Substitutions in a minibinder against the ferric uptake regulation protein of Nitrosomonadaceae

Target sequence: MERNTRQRNAILGVITEAGRPLSTQEILVEGQAAVPSLSIATVYRTLKDLITEGWIVPVKLPGEADRYELTKLGKHYHFKCSSCSKVFDIHERIKNNNLPAPADFIVESYDLILYGRCSECVPKPGGTEPGVAKHLV

Starting binder: DEEEEENIDYRTARGKYYFLRRLERRAIRKARAAGRATAQVRSNIRFARANMRKYYRRWMRELRAQ

Predicted structure:
Amino acid sequence: MERNTRQRNAILGVITEAGRPLSTQEILVEGQAAVPSLSIATVYRTLKDLITEGWIVPVKLPGEADRYELTKLGKHYHFKCSSCSKVFDIHERIKNNNLPAPADFIVESYDLILYGRCSECVPKPGGTEPGVAKHLV
Amino acid sequence: DEEEEENIDYRTARGKYYFLRRLERRAIRKARAAGRATAQVRSNIRFARANMRKYYRRWMRELRAQ
């Protein structure tokens, strides 16, 4: 029981500190800093428990393995970096009168996913662009 | 309090503090409703309290640096 508590707290602590959706591999690597014996199987089991308890939610992105983030009270959206594959939160909202809806339709909700380069992956002046050659078709 | 949390950026120390406060408050309510605290509920309270101090202090430092 104490081993499970320590492992669970390490995983929840990692997700809390990041403040963004994390992959299972990101959680594993960061969690191993506190609990070196942490296994991927324990990560999956713990994530399932934390979801059931309502502390985290899965973030579903088209064609992507799930990410996991803290359960929030308000709506928010996501940005995926195409270079590093990290996912970030978007807290800003599109005003209702700017949504492209058909005439006489009432929009009750929307989802938003942005794709691009995050600040760490934006090309720097005079620098070499990361990873572009890997994507040659 | 919940309205204050609706637009909170959980990337910030302030946001992390409010998440942990919600964790603690829900765990305490669960213990009171059940008449006892399970091991998991006690662990949630201890985790929340320890980390709330950390993020509160970080939040205050960020405010002073502005």
């Amino acid at each position: 029981m104490e081993r499970n508590t320590r492992q669970r707290n390490a995983i929840l602590g990692v997700i809390t500190e990041a403040g963004r959706p994390l992959s299972t591999q990101e959680i594993l690597v960061e969690g191993q800093a506190a609990v070196p014996s942490l296994s991927i199987a324990t990560v999956y089991r713990t994530l399932k428990d934390l979801i059931t308890e309502g502390w985290i939610v899965p973030v579903k992105l088209p064609g992507e393995a799930d990410r996991y983030e803290l359960t929030k009270l308000g709506k928010h959206y996501h940005f995926k970096c195409s270079s590093c594959s990290k996912v970030f939160d978007i807290h800003e909202r599109i005003k209702n009168n700017n949504l492209p809806a058909p005439a006489d339709f009432i929009v009750e909700s929307y989802d938003l996913i942005l794709y691009g380069r995050c600040s760490e992956c934006v090309p720097k002046p005079g620098g070499t662009e990361p990873g572009v050659a890997k994507h040659l078709v | 309090d919940e309205e204050e949390e609706e637009n909170i950026d959980y990337r910030t120390a302030r946001g992390k503090y409010y998440f942990l406060r919600r964790l603690e408050r829900r765990a305490i309510r669960k213990a009171r409703a059940a008449g006892r605290a399970t091991a998991q509920v006690r662990s949630n309270i201890r985790f929340a309290r320890a980390n709330m101090r950390k993020y509160y202090r970080r939040w205050m430092r960020e405010l002073r640096a502005q």

Every structure and binding outcome here comes from computation, and none from experiment.

Mutant 1. The substitutions are I8L/K54V. Binder I8, in the loop after helix 1, grazes target H91, and binder K54, in helix 3, grazes target E17. Predicted affinity is sharply down from the starting design, which remains the baseline. The mutant has no reliable bound pose. Two such faint contacts do not explain so large a drop, and neither substitution can be singled out.

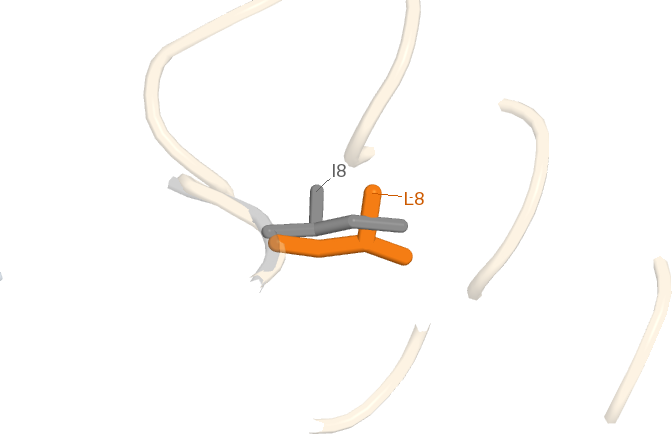
I8L, with no target residue near enough to draw; in the close-ups the old side chain is gray, the new one orange and target residues blue. Dashes in these pictures mark polar contacts in a single prediction; the text follows the consensus of the predictions, so the two can differ.

Mutant 2. F47Q replaces a helix 3 phenylalanine that rests against target N9, L12 and G13. The result is a large predicted regression from the baseline. The binder can no longer be placed on the target with confidence. Glycine leaves an open patch on the target helix that a flat ring can cover while also meeting the neighboring leucine, and a flexible, polar glutamine probably cannot do the same.

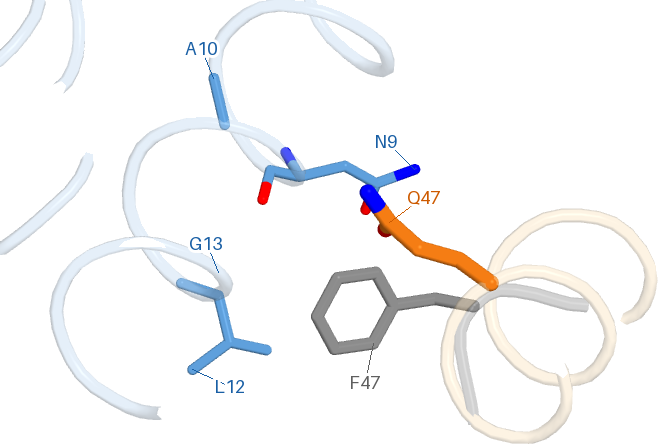
F47Q with target N9, A10, L12 and G13, the mutant laid onto the earlier design's pose.

Mutant 3. Next is E6A/V41D. Binder E6, in helix 1, lies against target G74, while V41, in helix 3, has no lasting contact with the target. The verdict on predicted binding is an improvement, and this mutant becomes the baseline. A6 now meets target L73, D41 stays out of contact, and binder Q40 loses its contact with target R8. A small nonpolar side chain may suit the leucine better than a charged one, but the two substitutions are not tested apart.

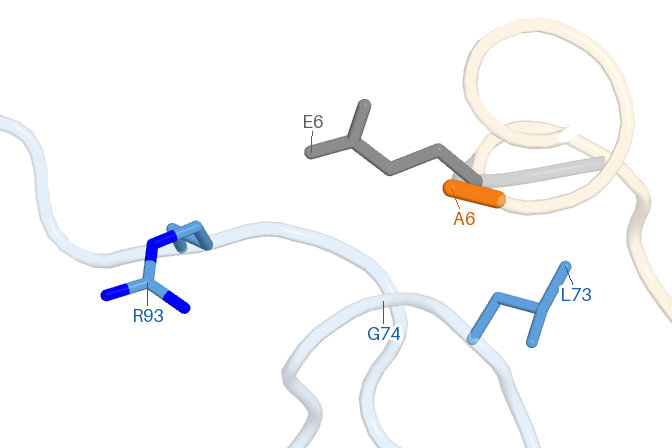
E6A with target L73, G74 and R93.

Mutant 4. Y10L/Y55H changes two binder tyrosines. Y10, in the loop, lies against target L70 and K72. Y55, in helix 3, contacts target T16 and E17 and hydrogen bonds to the latter. The pair is predicted to hurt binding badly and is dropped. No dependable pose emerges. Leucine lacks the broad aromatic face, and histidine may be too short to reach the glutamate, so either loss could be responsible.

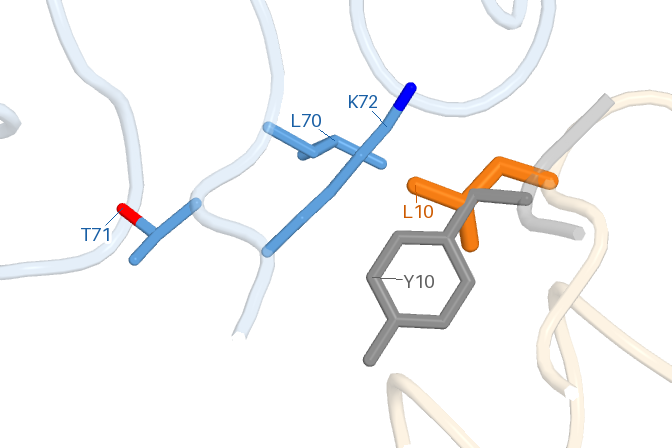
Y10L with target L70, T71 and K72.

Mutant 5. E2F/E5N alters helix 1, where binder E2 brushes target L73 and E5 sits against the same leucine. Computed against the baseline, the outcome is about flat for binding, and the baseline stays. F2 finds no stable contact, while N5 keeps the one with L73. This end of the binder seems to place few demands on side chain identity.

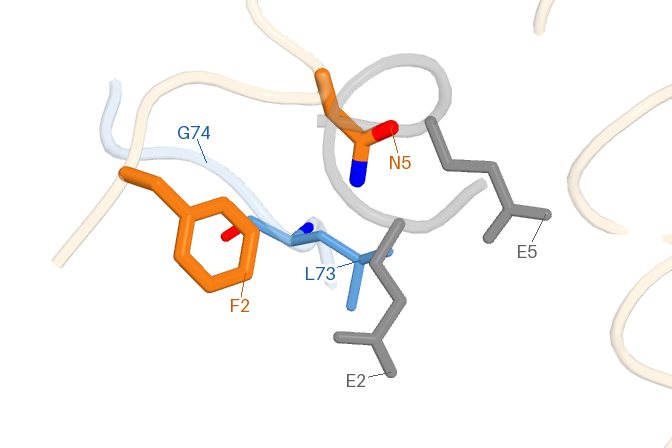
E5N and E2F with target L73 and G74, the old binder laid onto the new pose.

Mutant 6. L23M changes a helix 2 leucine that sits against target W55. Predicted affinity is up, and L23M joins E6A/V41D in the baseline. M23 keeps the tryptophan contact, and binder Q40 gains one with target E53. Methionine is longer and more flexible than leucine, and its sulfur interacts well with aromatic rings, so it plausibly settles more closely against the indole.

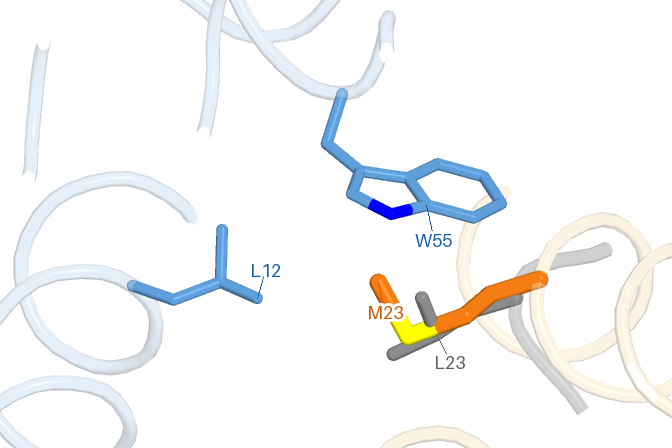
L23M with target L12 and W55.

Mutant 7. The substitutions are D9T/F47Q/R58K. Binder D9, in the loop, contacts target H91, F47 covers target N9, L12 and G13, and R58, in helix 3, forms a salt bridge with target E17. The entry for this mutant is a steep predicted regression, leaving the baseline as it is. Its pose is too uncertain to read contacts from. F47Q had the same effect alone in mutant 2 and could account for all of it, so little is learned about D9T or R58K.

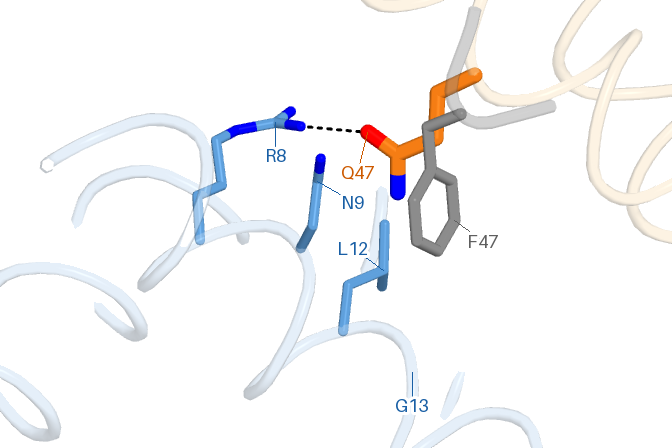
F47Q with target R8, N9, L12 and G13.

Mutant 8. E5W puts a large aromatic residue in helix 1, where the baseline's E5 now only skims target L73. The verdict is that predicted binding holds about steady, and the substitution is not kept. W5 makes no persistent contact. Elsewhere, binder R11 gains a hydrogen bond to target H91, and binder N44 and F47 reach target W55 as binder R26 leaves it. As with asparagine here, the likely reading is that position 5 is too peripheral to matter much.

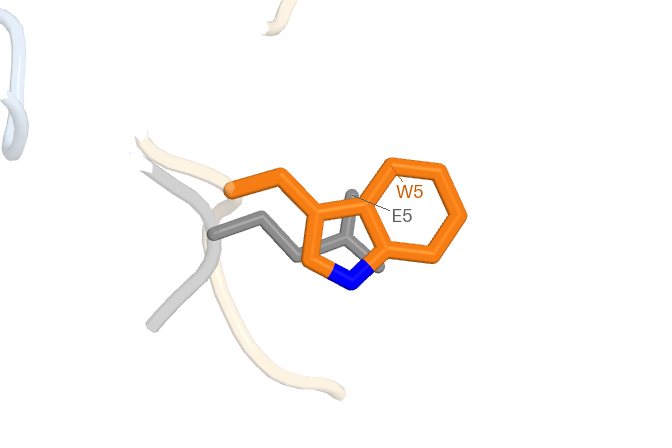
E5W, with no target residue close enough to be drawn.

Mutant 9. N7D changes a helix 1 asparagine that makes a backbone hydrogen bond to target H91 and lies against target R93. It is not predicted to change binding appreciably, so the baseline keeps N7. D7 retains the backbone bond and forms a salt bridge with R93. An exposed ion pair often gains little over the hydration it replaces, which may be the case here.

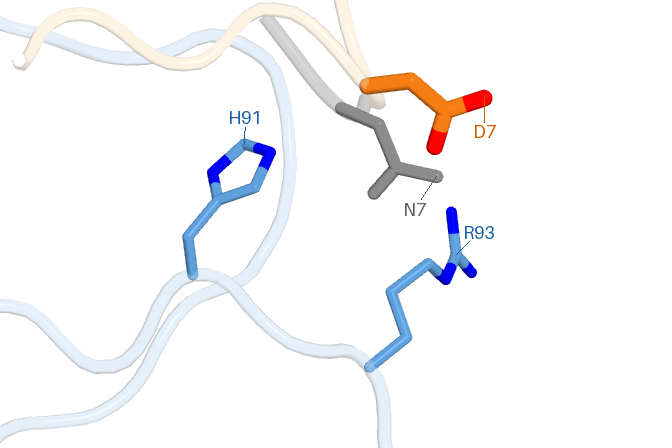
N7D with target H91 and R93.

Mutant 10. N7L puts a nonpolar side chain in place of the same asparagine, beside target H91 and R93. The computed outcome is essentially flat for binding, and the baseline stands. L7 loses the backbone hydrogen bond and only grazes R93. Since neither adding a salt bridge nor removing the hydrogen bond makes much difference, position 7 appears to contribute little.

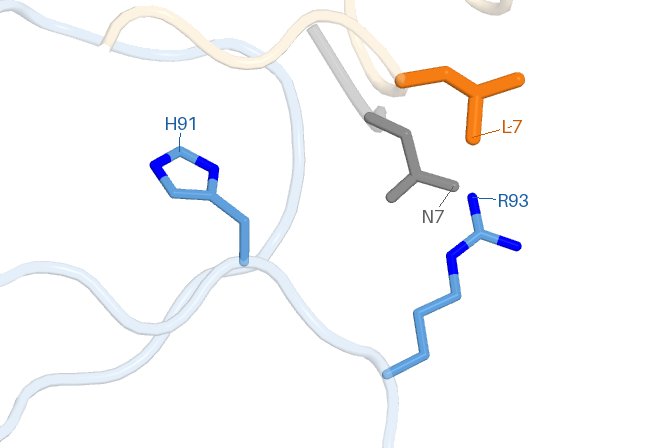
N7L with target H91 and R93.

Mutant 11. F19M/Y55A/R58K spans two helices. Binder F19, in helix 2, bridges target W55 and L70. Binder Y55 contacts target T16 and hydrogen bonds to target E17, with which R58 forms its salt bridge. Predicted affinity is far down, and the mutant is set aside. M19 holds only L70, and A55 and K58 both lose steady contact. Binder K16 also lets go of T16, and binder R26 shifts from target W55 to G54. New contacts from binder L20 to T16 and from Q40 to target R8 do not compensate. Weakening the hydrophobic patch and the grip on E17 together is the likely cause, though the share of each is unknown.

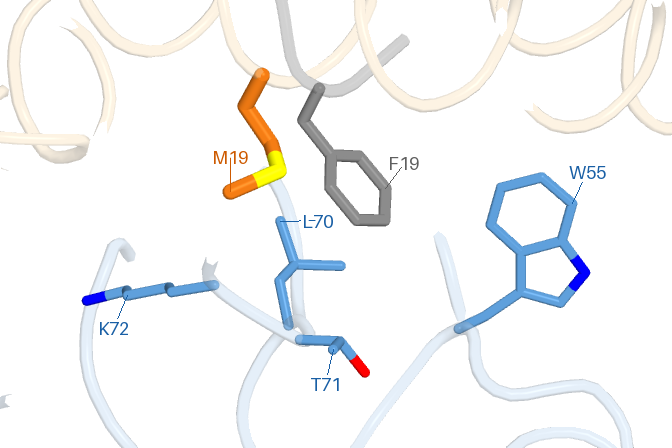
F19M with target W55, L70, T71 and K72.

Mutant 12. The substitutions are R11W/N44D/F47Y. Binder R11, in the loop, lightly touches target G19, D89 and H91. In helix 3, N44 hydrogen bonds to target R8, and F47 covers target N9, L12 and G13. This is a predicted regression from the baseline, which is retained. W11 rests against G19 and H91, and Y47 keeps N9 and L12 while hydrogen bonding to the G13 backbone. D44 forms a salt bridge with R8 but also sits near the like charge of target E53. Binder K54 gains a salt bridge to target E17, whereas binder D9 loses H91 and R22 loses target T71 and L73. The repulsion and lost contacts may outweigh the gains, but no one substitution can be blamed.

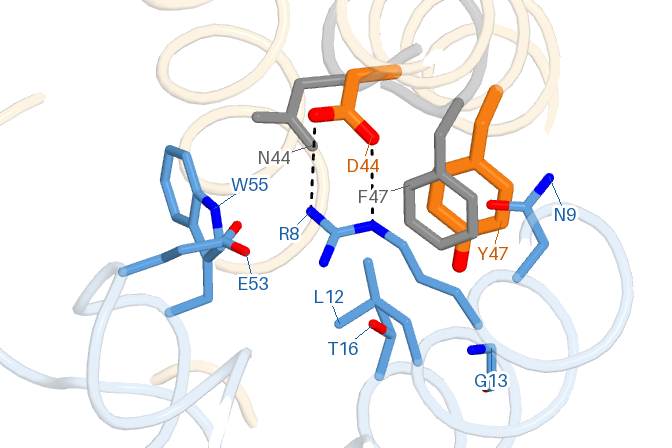
F47Y and N44D with target R8, N9, L12, G13, T16, E53 and W55.

Mutant 13. I8M/R14K/A48I changes three residues with little hold on the target. Binder I8 grazes target H91, and neither R14 in helix 2 nor A48 in helix 3 makes a regular contact. The verdict is improved predicted binding, and all three enter the baseline. I48 now reaches target W55, M8 brushes target K72 and H91, and K14 remains out of contact. Binder E2, Y10 and R11 gain contacts with target L73, G19 and F88, respectively. Binder K16 loses its hydrogen bond to the target T16 backbone, and binder R26 and Q40 lose contacts with target W55 and E53, respectively. Extra nonpolar surface against the tryptophan is an attractive explanation, although A48I is not tested alone.

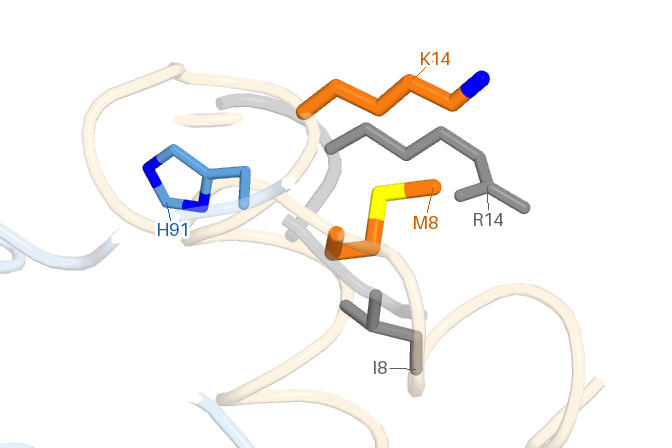
I8M and R14K with target H91.

Mutant 14. Next is D9T/Y10F/F19H. Binder D9 now hydrogen bonds to target H91, Y10 contacts target G19, L70 and K72, and F19 bridges target W55 and L70. The combination is predicted to hurt binding severely and is not carried forward. T9 only grazes H91, F10 keeps just K72, and H19 keeps just L70. Binder E2 and E5 leave target L73, and R11 leaves target F88, while binder K54 pairs with target E17. Each new side chain holds less than the old one, suggesting a general loosening of the loop and the nearby hydrophobic patch.

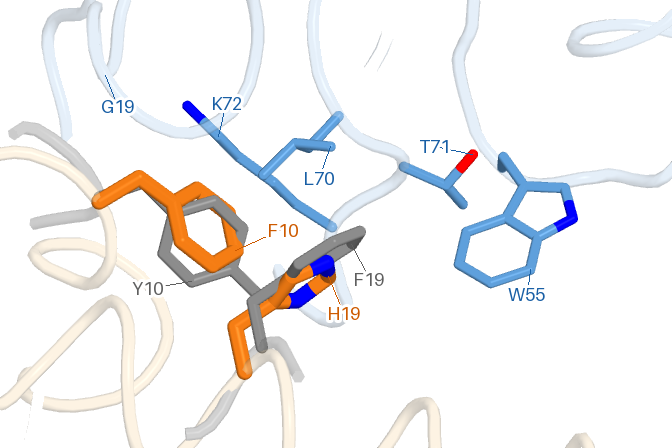
Y10F and F19H with target G19, W55, L70, T71 and K72.

Mutant 15. D9Y/K16R replaces the binder aspartate that hydrogen bonds to target H91, along with a helix 2 lysine that lies against target T16 and E17 and bonds to the E17 backbone. Computed against the baseline, the outcome is strongly negative for binding, so the baseline stays. Y9 loses H91 and only skims target G19 and D89. R16 hydrogen bonds to the backbones of both T16 and E17 and still rests against E17. As in mutant 14, binder E2, E5 and R11 lose their contacts and binder K54 pairs with E17. The shared pattern points toward the loss of D9, though K16R may contribute.

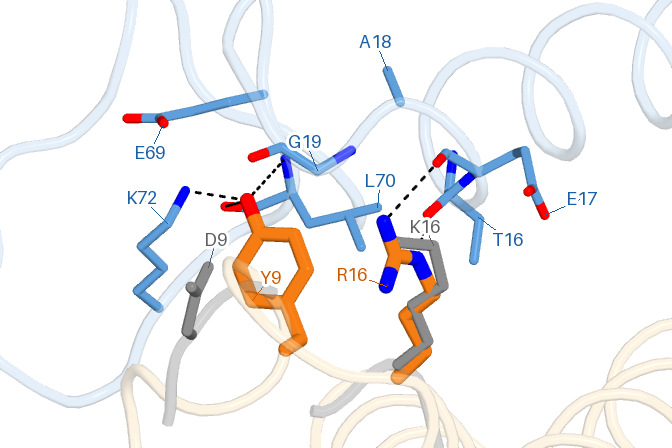
K16R and D9Y with target T16, E17, A18, G19, E69, L70 and K72.

Mutant 16. M23I changes the helix 2 methionine that lies against target W55. Predicted affinity is down by a wide margin, and M23 is kept. No trustworthy pose is found. Leucine and methionine both reach the tryptophan from here, so being hydrophobic is apparently not enough. Isoleucine branches at its beta carbon, which may crowd the helix or present the wrong shape to the ring.

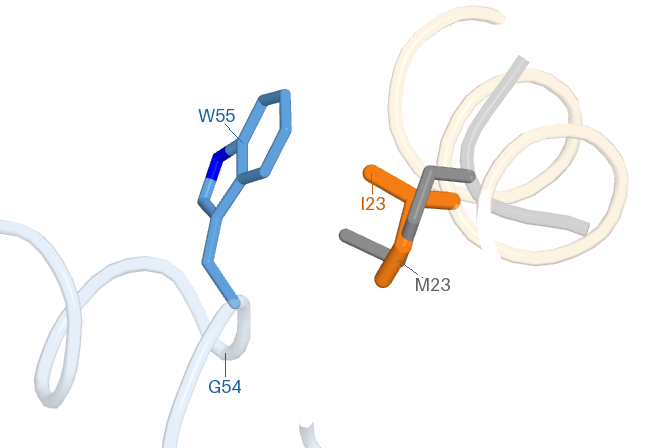
M23I with target G54 and W55.

Mutant 17. The substitutions are R11S/F19A/M23L. Binder R11 contacts target G19 and F88, F19 bridges target W55 and L70, and M23 lies against W55. The result is a large predicted regression, and the baseline is unchanged. S11 and A19 retain only faint contacts with G19 and L70, respectively, while L23 touches both W55 and L70. Binder Y10 loses G19 and L70, and binder R22 loses its hydrogen bond to the target T71 backbone. Binder A6, L20 and K54 gain contacts with target L73, T16 and E17, respectively. Leucine at 23 supported a bound pose in earlier designs, so trimming the two large side chains probably does most of the harm.

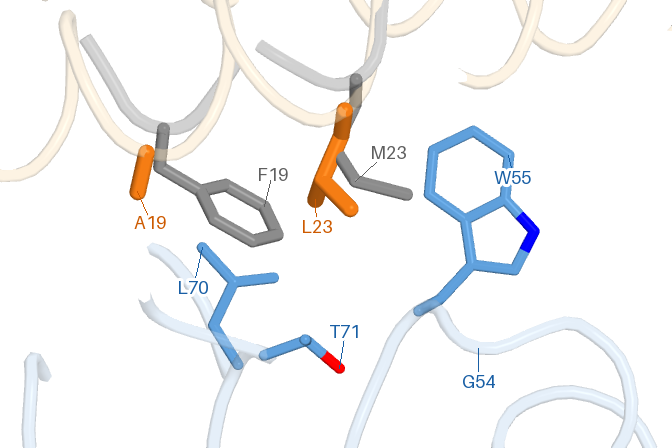
M23L and F19A with target G54, W55, L70 and T71.

The best design overall is mutant 13, which carries E6A/I8M/R14K/L23M/V41D/A48I. Its interface is modelled with confidence, and it is predicted to bind far better than the starting design.

Final binder: DEEEEANMDYRTAKGKYYFLRRMERRAIRKARAAGRATAQDRSNIRFIRANMRKYYRRWMRELRAQ

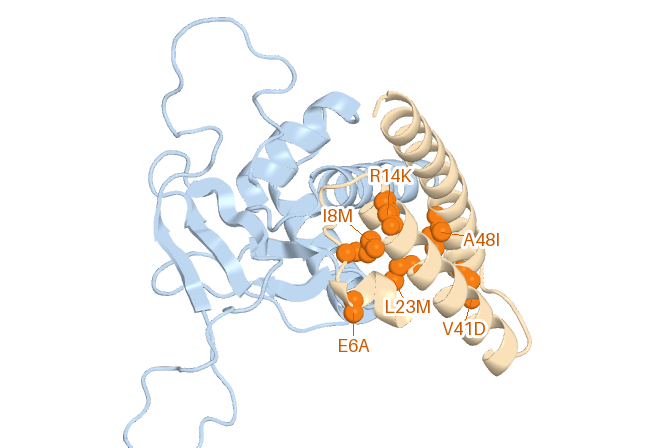
The whole final complex, with the target pale blue, the binder pale orange and the side chains that differ from the start as orange spheres.

The predictions favor a binder that surrounds target W55 and its neighbors L12 and L70 with well-fitted nonpolar side chains. The clearest evidence is at binder position 47, where phenylalanine covers target N9, L12 and G13 and glutamine fares far worse, and at position 23, where methionine is preferred to leucine and isoleucine is strongly disfavored. Phenylalanine at 19 and isoleucine at 48 complete the patch, though both are tested only alongside other substitutions.

Around that patch, the predictions favor keeping binder K16, Y55 and R58 on target T16 and E17, a short acidic D9 at target H91, and the large Y10 and R11 against target G19, L70, K72 and F88. These preferences also rest on combined substitutions. Binder R22 and R26 supply hydrogen bonds to the target backbone but are never varied. Binder positions 2, 5 and 7 tolerate the changes tried and offer no predicted gain.

The predictions argue against shrinking the aromatic residues or making them more polar, and perhaps against an acid at binder position 44, near target E53. An added salt bridge is no guarantee either: the one from binder D7 leaves predicted binding about level, and the one from binder K54 appears only in mutants that fare worse.